Mutational analysis of a nanobody against the Patl_0046 MPN domain

The target is the MPN domain of the UPF0758 protein Patl_0046 from Pseudoalteromonas atlantica.

Target sequence: VFNSAQQTKHFLIAQLRDEPNEVFGMLLLDSQHQLIKFRKMFFGTIDSASVYPRVLVKQALEDNAAAVILTHNHPSGVAEPSQADEHITARIISAMSLLDIKVLDHLVVGDGVAVSFAERGLI

Starting nanobody, numbered sequentially along the chain: EVQLVESGGGLVQPGRSLTLSCAASGFTIGNKLLGWYRQAPGKQRELVAAIYKDVIVYADSVKGRFTISRDNAKNSIYLQMNSLRPEDTALYYCAILIFYLGSDGDQDSDIYWGQGTQVTVSS

Predicted starting complex, target first:
């Protein structure tokens, strides 16, 4: 169970710290927000044109997720969310809404740091 | 223009069956994400069943009693509801999520709802 944003940040920093390229992934969560699985979904340069909400929706259905937490890393080490990050997040939220799958947060991972959309009020 | 029209609701006694239909126009339902939702008085709308290509998902409360299906030739989806209970009383909506290439070249999506059909289960 992820009881705090800090636990989630530590987990994702550990999962993504050694990735040489951008990775977009998601935590699949059950109705009690317990982790079902962490999946790395897209690799390489990540922008709205390379992240496909349709693929994320299909995976969330296959895993029977009630909620997700989105994540991607910036290999530069700078964890500041970009406008492109905000754009793709909004599209994913819209796609997930048909299924009542909640997008709880989006964490951008840099060098030993993670920035939460929810803490920034971006969600 | 995308339109979804539900039919087949009504008043039934507990333990009986109903079949809901949703006829789509303005697009081909094909392999798109299709779902049935319901909203009981005073409650939030909840997912009942969804179908996306080869993946079918049901709410726990309806597993084993409800079956979602589609008929591409009639451009329609169905919800077979067996062993109905008073707690199944709700306004039932069909919905479809359409993914498309936006004018900026990014994948975008829209969600379309029908107007709903009432199902009332009482003695």
């Amino acid at each position: 169970v992820f009881n705090s944003a800090q636990q989630t940040k530590h987990f994702l920093i550990a999962q993504l710290r050694d990735e040489p390229n951008e990775v977009f992934g998601m935590l699949l969560l059950d109705s009690q927000h317990q982790l079902i699985k962490f999946r790395k979904m897209f690799f390489g340069t990540i922008d709205s044109a390379s992240v496909y909400p349709r693929v994320l929706v299909k995976q969330a259905l296959e895993d029977n997720a009630a909620a997700v937490i989105l994540t991607h890393n910036h290999p530069s080490g700078v964890a500041e969310p970009s406008q492109a990050d905000e754009h793709i997040t909004a599209r994913i939220i819209s796609a997930m809404s048909l299924l009542d799958i909640k997008v709880l947060d989006h964490l951008v991972v840099g060098d030993g740091v993670a920035v939460s959309f929810a803490e920034r009020g971006l969600i | 223009e995308v339109q979804l029209v539900e039919s087949g609701g009504g008043l039934v006694q507990p333990g009986r069956s109903l079949t809901l239909s949703c006829a789509a126009s303005g697009f081909t339902i094909g392999n798109k994400l299709l779902g049935w939702y319901r909203q009981a008085p005073g409650k939030q709308r909840e997912l009942v069943a969804a179908i996306y290509k080869d993946v079918i998902v049901y709410a726990d409360s309806v597993k084993g009693r409800f079956t979602i299906s589609r008929d591409n030739a009639k451009n329609s989806i169905y919800l077979q509801m067996n062993s109905l209970r008073p707690e199944d009383t709700a306004l039932y909506y069909c919905a479809i999520l359409i993914f498309y290439l936006g004018s900026d070249g990014d994948q975008d999506s829209d969600i379309y709802w029908g107007q709903g059909t009432q199902v009332t289960v009482s003695s």

All structures and binding outcomes described here are computed predictions, and none has been measured.

1. The double mutation Q107V and D108Y, in the binder's CDR3, scores far below the starting design. Originally, Q107 lies against target Y52 and P53 and hydrogen-bonds to the backbone of target R54, while D108 forms a salt bridge with target R91. The variant has no reliable modelled pose. Valine cannot make that side-chain hydrogen bond and tyrosine lacks the charge, so either loss could be responsible.

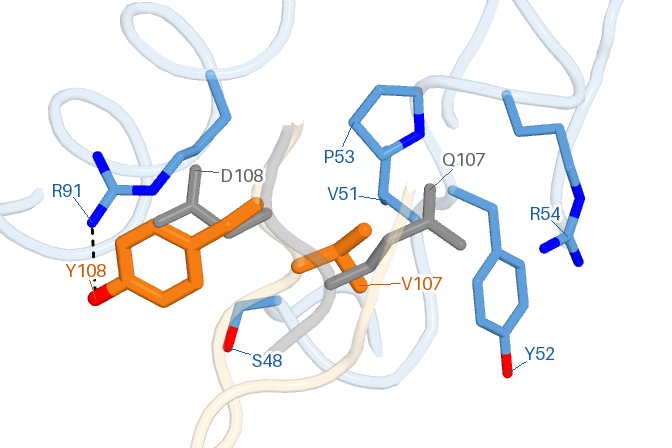
Q107V and D108Y near target Y52, P53, R54 and R91, with old side chains in gray, new ones in orange and target residues in blue. Here and below, any dashes link polar atoms that lie close in one sampled model; the discussion ignores those that don't recur across predictions.

2. Combining L97W and D106L in CDR3 makes predicted binding much weaker. In the starting design, L97 rests on the helical target residues A95 and L98, and D106 hydrogen-bonds to target S48 and pairs with R91. The variant cannot be placed with confidence. Crowding by tryptophan and the loss of polar contacts are both plausible causes.

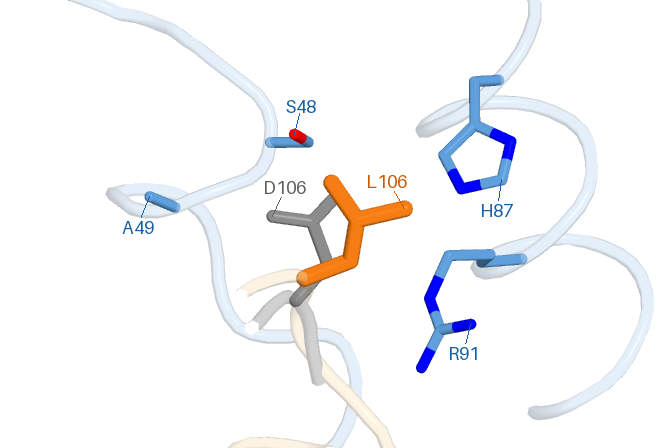
D106L beside target S48, A49, H87 and R91.

3. The CDR3 mutation F99E is computed to be unfavorable. The phenylalanine ring covers target P53, R54 and A95, and no dependable pose emerges with glutamate. Although an acid might seem suited to the nearby arginine, the result suggests that this spot prefers a nonpolar surface.

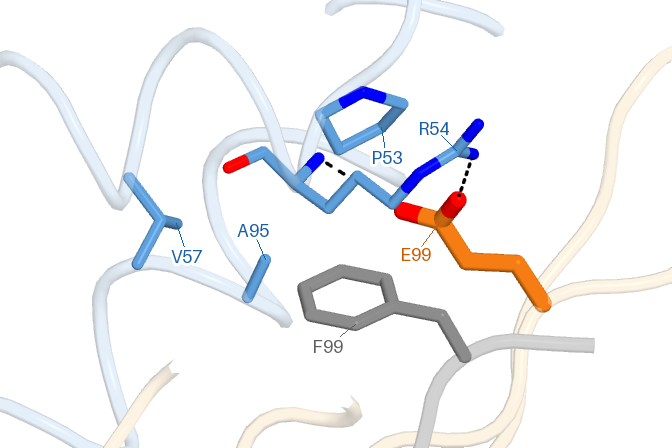
F99E with target P53, R54, V57 and A95.

4. The CDR1 variant L33F is a poorer predicted binder than the starting design. L33 meets target L98 and L99 in a small cluster of leucines. Phenylalanine is also hydrophobic, but its larger, flat ring may fit less well, although the pose is too uncertain to show this.

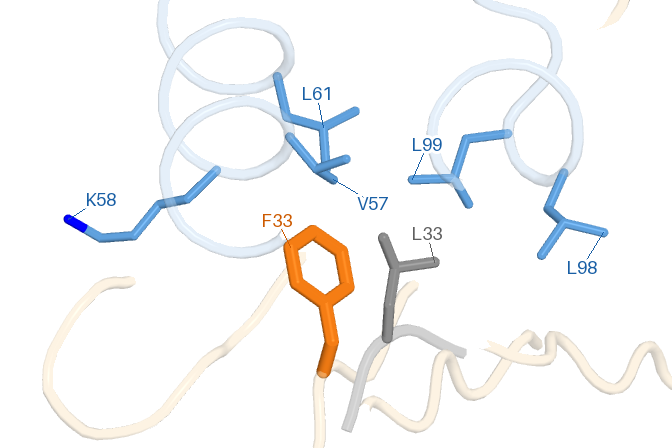
L33F among target V57, L61, L98 and L99.

5. Together, L97A and D106F score about level with the starting design and are not kept. Alanine retains contact with target L98 but no longer reaches A95. F106 gives up the hydrogen bond to target S48 and the salt bridge to R91, instead lying against S48 and H87 and bonding to R91 through its own backbone. Gains and losses may cancel, and neither original side chain appears indispensable.

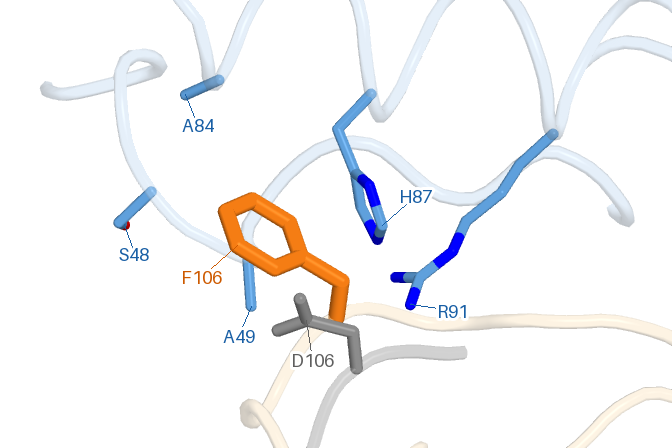
D106F beside target S48, H87 and R91.

6. With F99P, predicted binding is much weaker. The ring that lies on target P53, R54 and A95 is removed, and the complex has no convincing pose. Proline offers less surface and also constrains the backbone, so distortion of CDR3 may explain why it fares worse than glutamate.

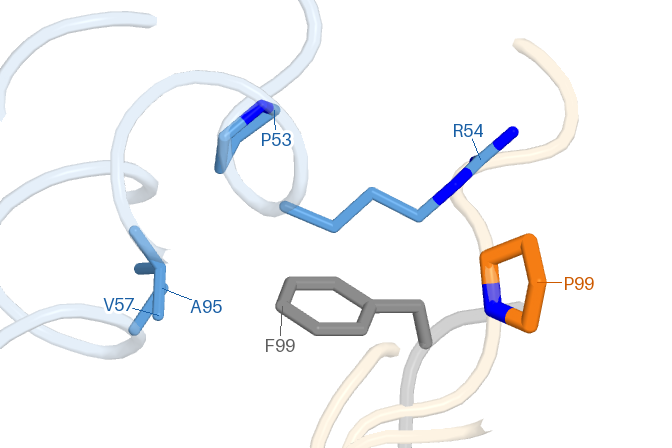
F99P with target P53, R54, V57 and A95.

7. The CDR2 mutation K53D scores above the starting design, and this variant becomes the working design. The binder's lysine only grazes target K58, which carries the same charge, whereas aspartate forms a salt bridge with it. Turning repulsion into attraction is the likely source of the gain.

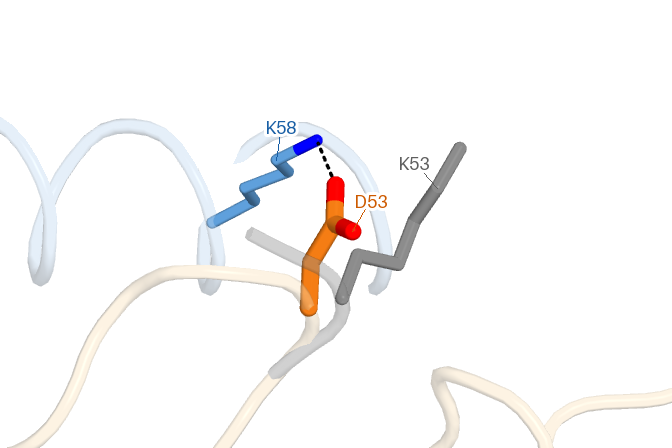
K53D beside target K58.

8. The variant carrying D53I and I96W scores below the working design. Isoleucine loses the salt bridge to target K58 and merely brushes E62, while binder position 96 makes no consistent contact before or after. The pose shifts, separating binder F99 from target P53 and breaking the bond from binder Q107 to target R54. The lost charge probably matters, but an indirect effect of tryptophan cannot be excluded.

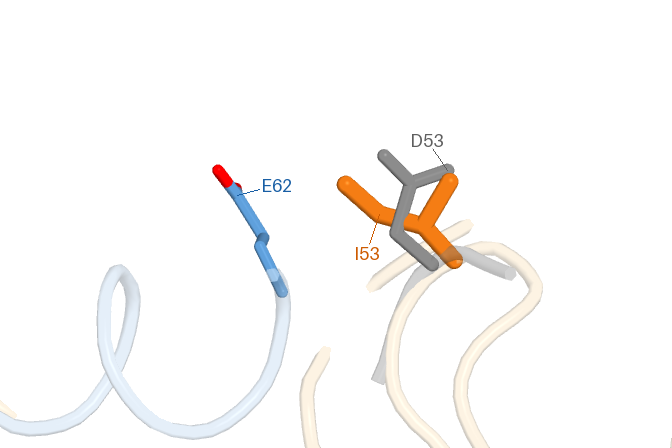
D53I near target E62, with the old binder superimposed on the new pose.

9. D106Q is computed to be favorable and is carried forward. In the working design, D106 hydrogen-bonds to target S48, H87 and the backbone of A49. Glutamine keeps the S48 bond, adds one to target R91 and lies against I88 and R91, although binder Q107 loses its backbone bond to R91. The longer, neutral side chain seems better able to span these two parts of the target.

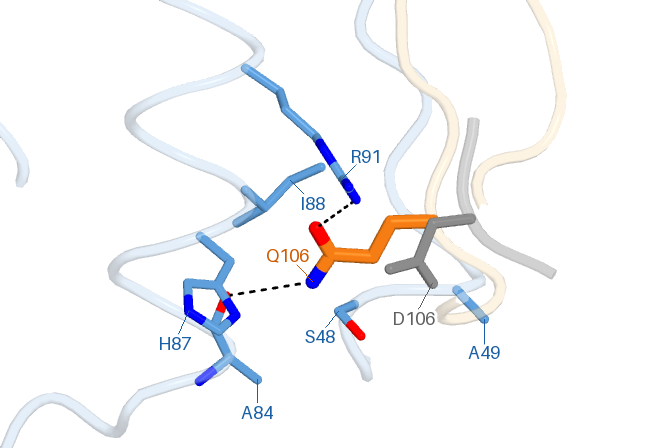
D106Q with target S48, A49, H87, I88 and R91.

10. The CDR3 mutation S109F leaves predicted binding essentially unchanged, so serine stays in the working design. Serine scarcely reaches target A95, whereas phenylalanine spreads over S94, A95 and L98. Binder D108 meanwhile stops packing against target R91, which may offset the added hydrophobic contact.

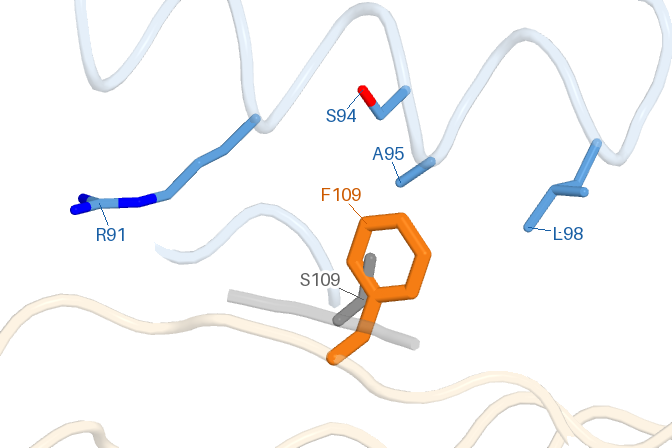
S109F with target R91, S94, A95 and L98.

11. The L33W variant is a far poorer predicted binder. Leucine touches target L99 in the working design, and tryptophan reaches both L61 and L99, so the contacts alone do not explain the drop. Taken with L33F, the result suggests that large aromatic side chains fit poorly here.

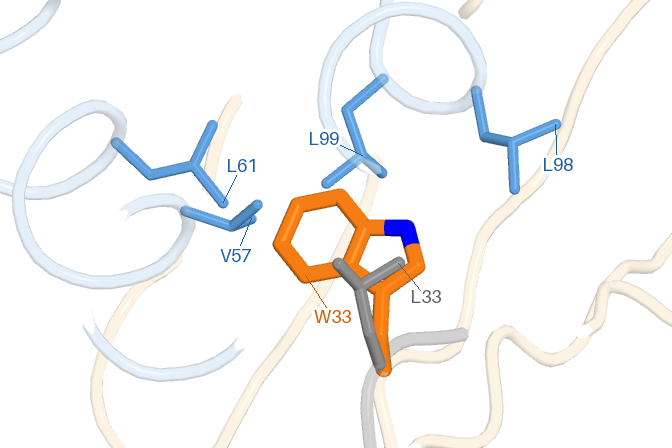
L33W among target V57, L61, L98 and L99.

12. Predicted binding is stronger with G102D in CDR3, which joins the working design. Glycine has no lasting target contact, whereas aspartate forms a salt bridge with target R91. Binder D104 loses its own bridge to that arginine, and binder Q107 regains its backbone bond to it. The benefit may come from a better arrangement around R91, or from a less flexible loop once glycine is replaced.

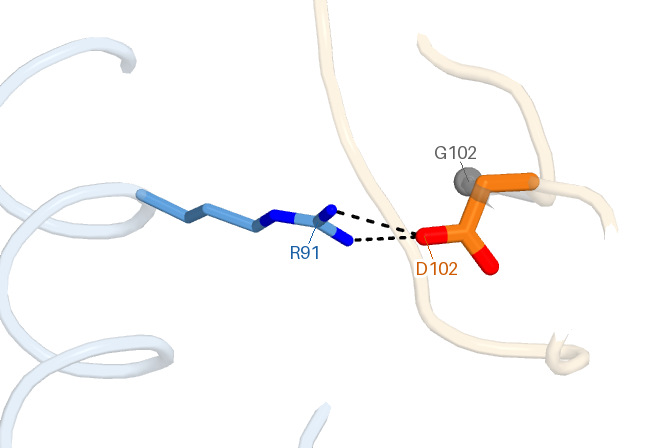
G102D beside target R91.

13. Pairing Y52I in CDR2 with S109F gives a better predicted binder, and both mutations are kept. The binder's tyrosine lies on target V57, K58 and L61, while isoleucine sits against R54 and K58. Target R54 gains a salt bridge with binder D53 and a hydrogen bond to the backbone of binder N31. F109 again covers target S94, A95 and L98. Because S109F alone is neutral in variant 10, the smaller residue at 52 probably contributes, perhaps by letting its neighbors approach R54, though the mutations may depend on each other.

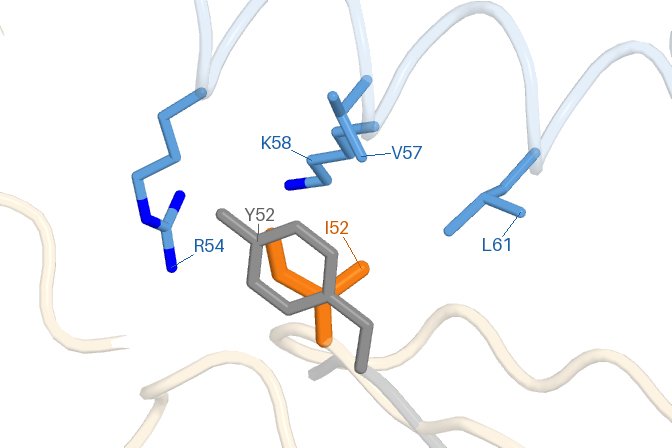
Binder mutation Y52I with target R54, V57, K58 and L61.

14. F99Q scores below the working design. Phenylalanine touches target P53 and R54, but glutamine keeps only R54. Binder D102 and Q106 also lose their polar links to target R91, and new packing elsewhere does not appear to compensate. As with glutamate and proline, the result points to a need for the ring, which may also support the surrounding loop.

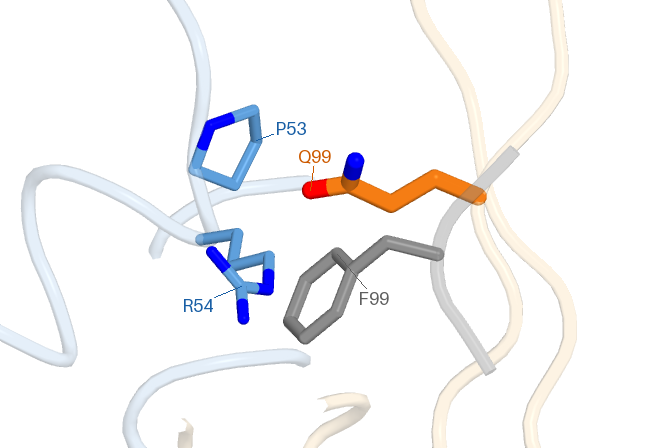
F99Q beside target P53 and R54.

15. The CDR3 pair L101I and D102S is computed to be roughly neutral and is not adopted. Position 101 loses a glancing contact with target Y52, and position 102 loses its salt bridge to target R91. Binder Q107 moves its hydrogen bond from the backbone of target R54 to that of A49. The D102 bridge thus seems dispensable: other contacts may compensate, or the benefit of G102D may lie partly in replacing glycine.

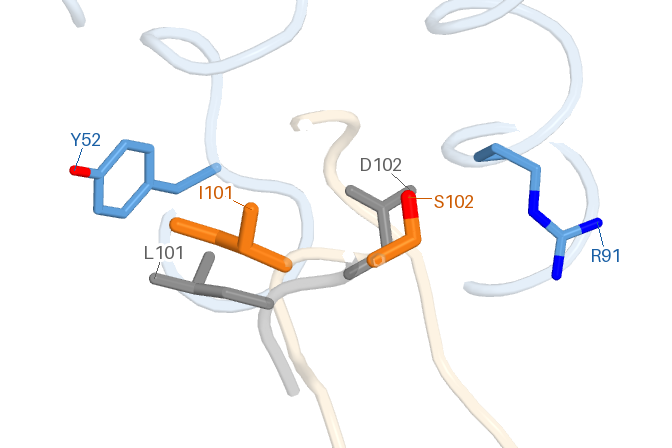
L101I and D102S with target Y52 and R91.

16. V55W in CDR2 is computed to be strongly unfavorable. Valine nestles against target K58, L61 and E62, while tryptophan gains a hydrogen bond to E62 but leaves L61. In CDR3, D102 and Q106 lose their polar links to target R91, and Q107 its bond to target R54. The added bulk may therefore disturb the fit well beyond its own site.

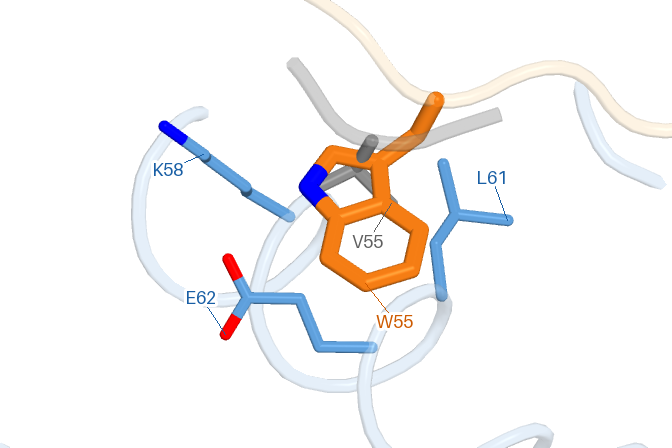
V55W with target K58, L61 and E62.

17. Predicted binding is weaker with I52W. Tryptophan keeps isoleucine's contacts with target R54 and K58 and adds target V57 and L61. However, the backbone hydrogen bonds from binder N31 to target R54 and from binder L47 to target D100 disappear, as does the packing of binder Y37 against target L98. A large ring here appears to gain local contact at the expense of the wider interface.

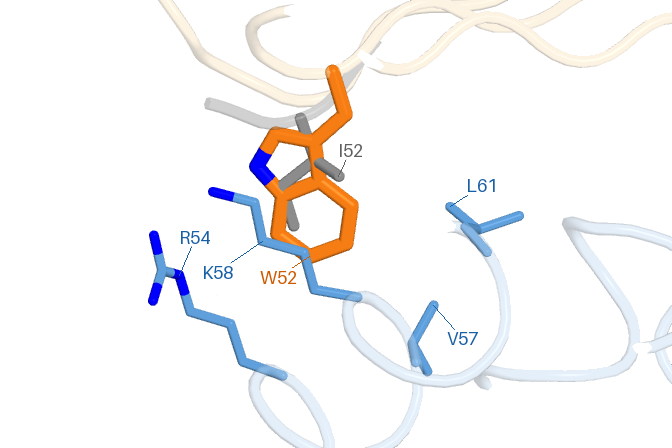
I52W with target R54, V57, K58 and L61.

18. The variant with G105Y and I111V in CDR3 scores above the working design and replaces it. Position 105 only skims target A49 as either residue, and valine touches target L98 as isoleucine does. Binder Q106 gains contact with target A49 but loses its hydrogen bond to R91. These small changes do not explain the improvement, and neither mutation can be credited alone.

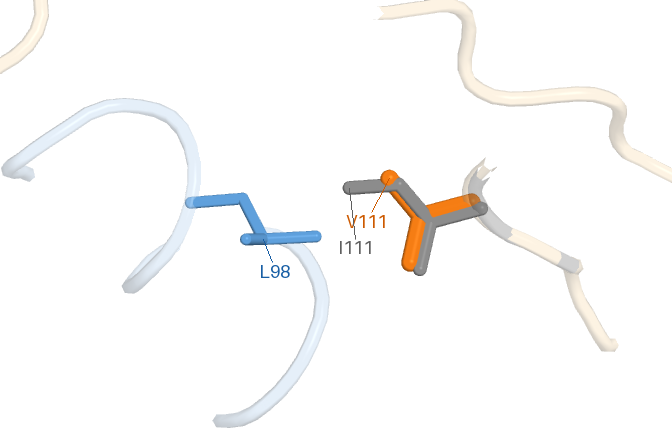
I111V beside target L98.

The best design overall is variant 18, which carries Y52I, K53D, G102D, G105Y, D106Q, S109F and I111V. It scores far above the starting design, and its interface is modelled with confidence.

Final sequence: EVQLVESGGGLVQPGRSLTLSCAASGFTIGNKLLGWYRQAPGKQRELVAAIIDDVIVYADSVKGRFTISRDNAKNSIYLQMNSLRPEDTALYYCAILIFYLDSDYQQDFDVYWGQGTQVTVSS

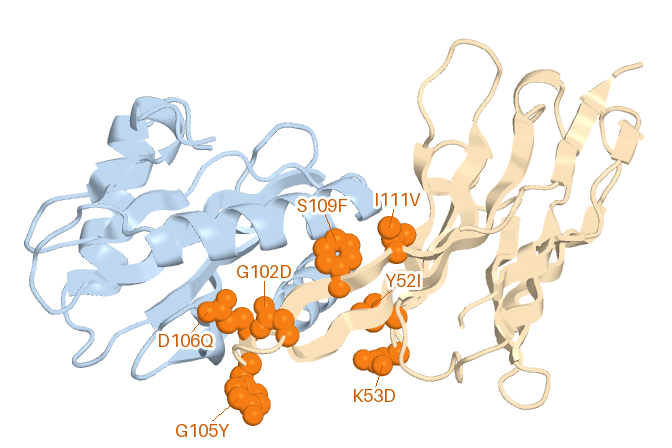
The final complex, with the target in pale blue, the binder in pale orange and side chains that differ from the start as orange spheres.

The predictions favor a binder that covers the target's hydrophobic patch at A95, L98 and L99 with nonpolar surface. Binder L33, L97, F109 and V111 supply this, helped by framework Y37, L47 and W113. Along the target helix from R54 to E62, the preference is for compact aliphatic side chains at binder positions 52 and 55, with an aspartate at 53 to meet target R54 and K58.

In CDR3, the favored arrangement places F99 against target P53 and R54, with Q107 bonded to the backbone of R54. Glutamine at binder position 106 engages target S48, and binder D102 and D108 pair with target R91, although serine at 102 is tolerated alongside L101I.

The predictions argue against large aromatics at binder position 33, tryptophan at 52 or 55, lysine at 53, and polar residues or proline at 99. The pairs Q107V with D108Y, L97W with D106L, and D53I with I96W are also disfavored. On this surface, matching charge and size is expected to serve better than simply adding contacts.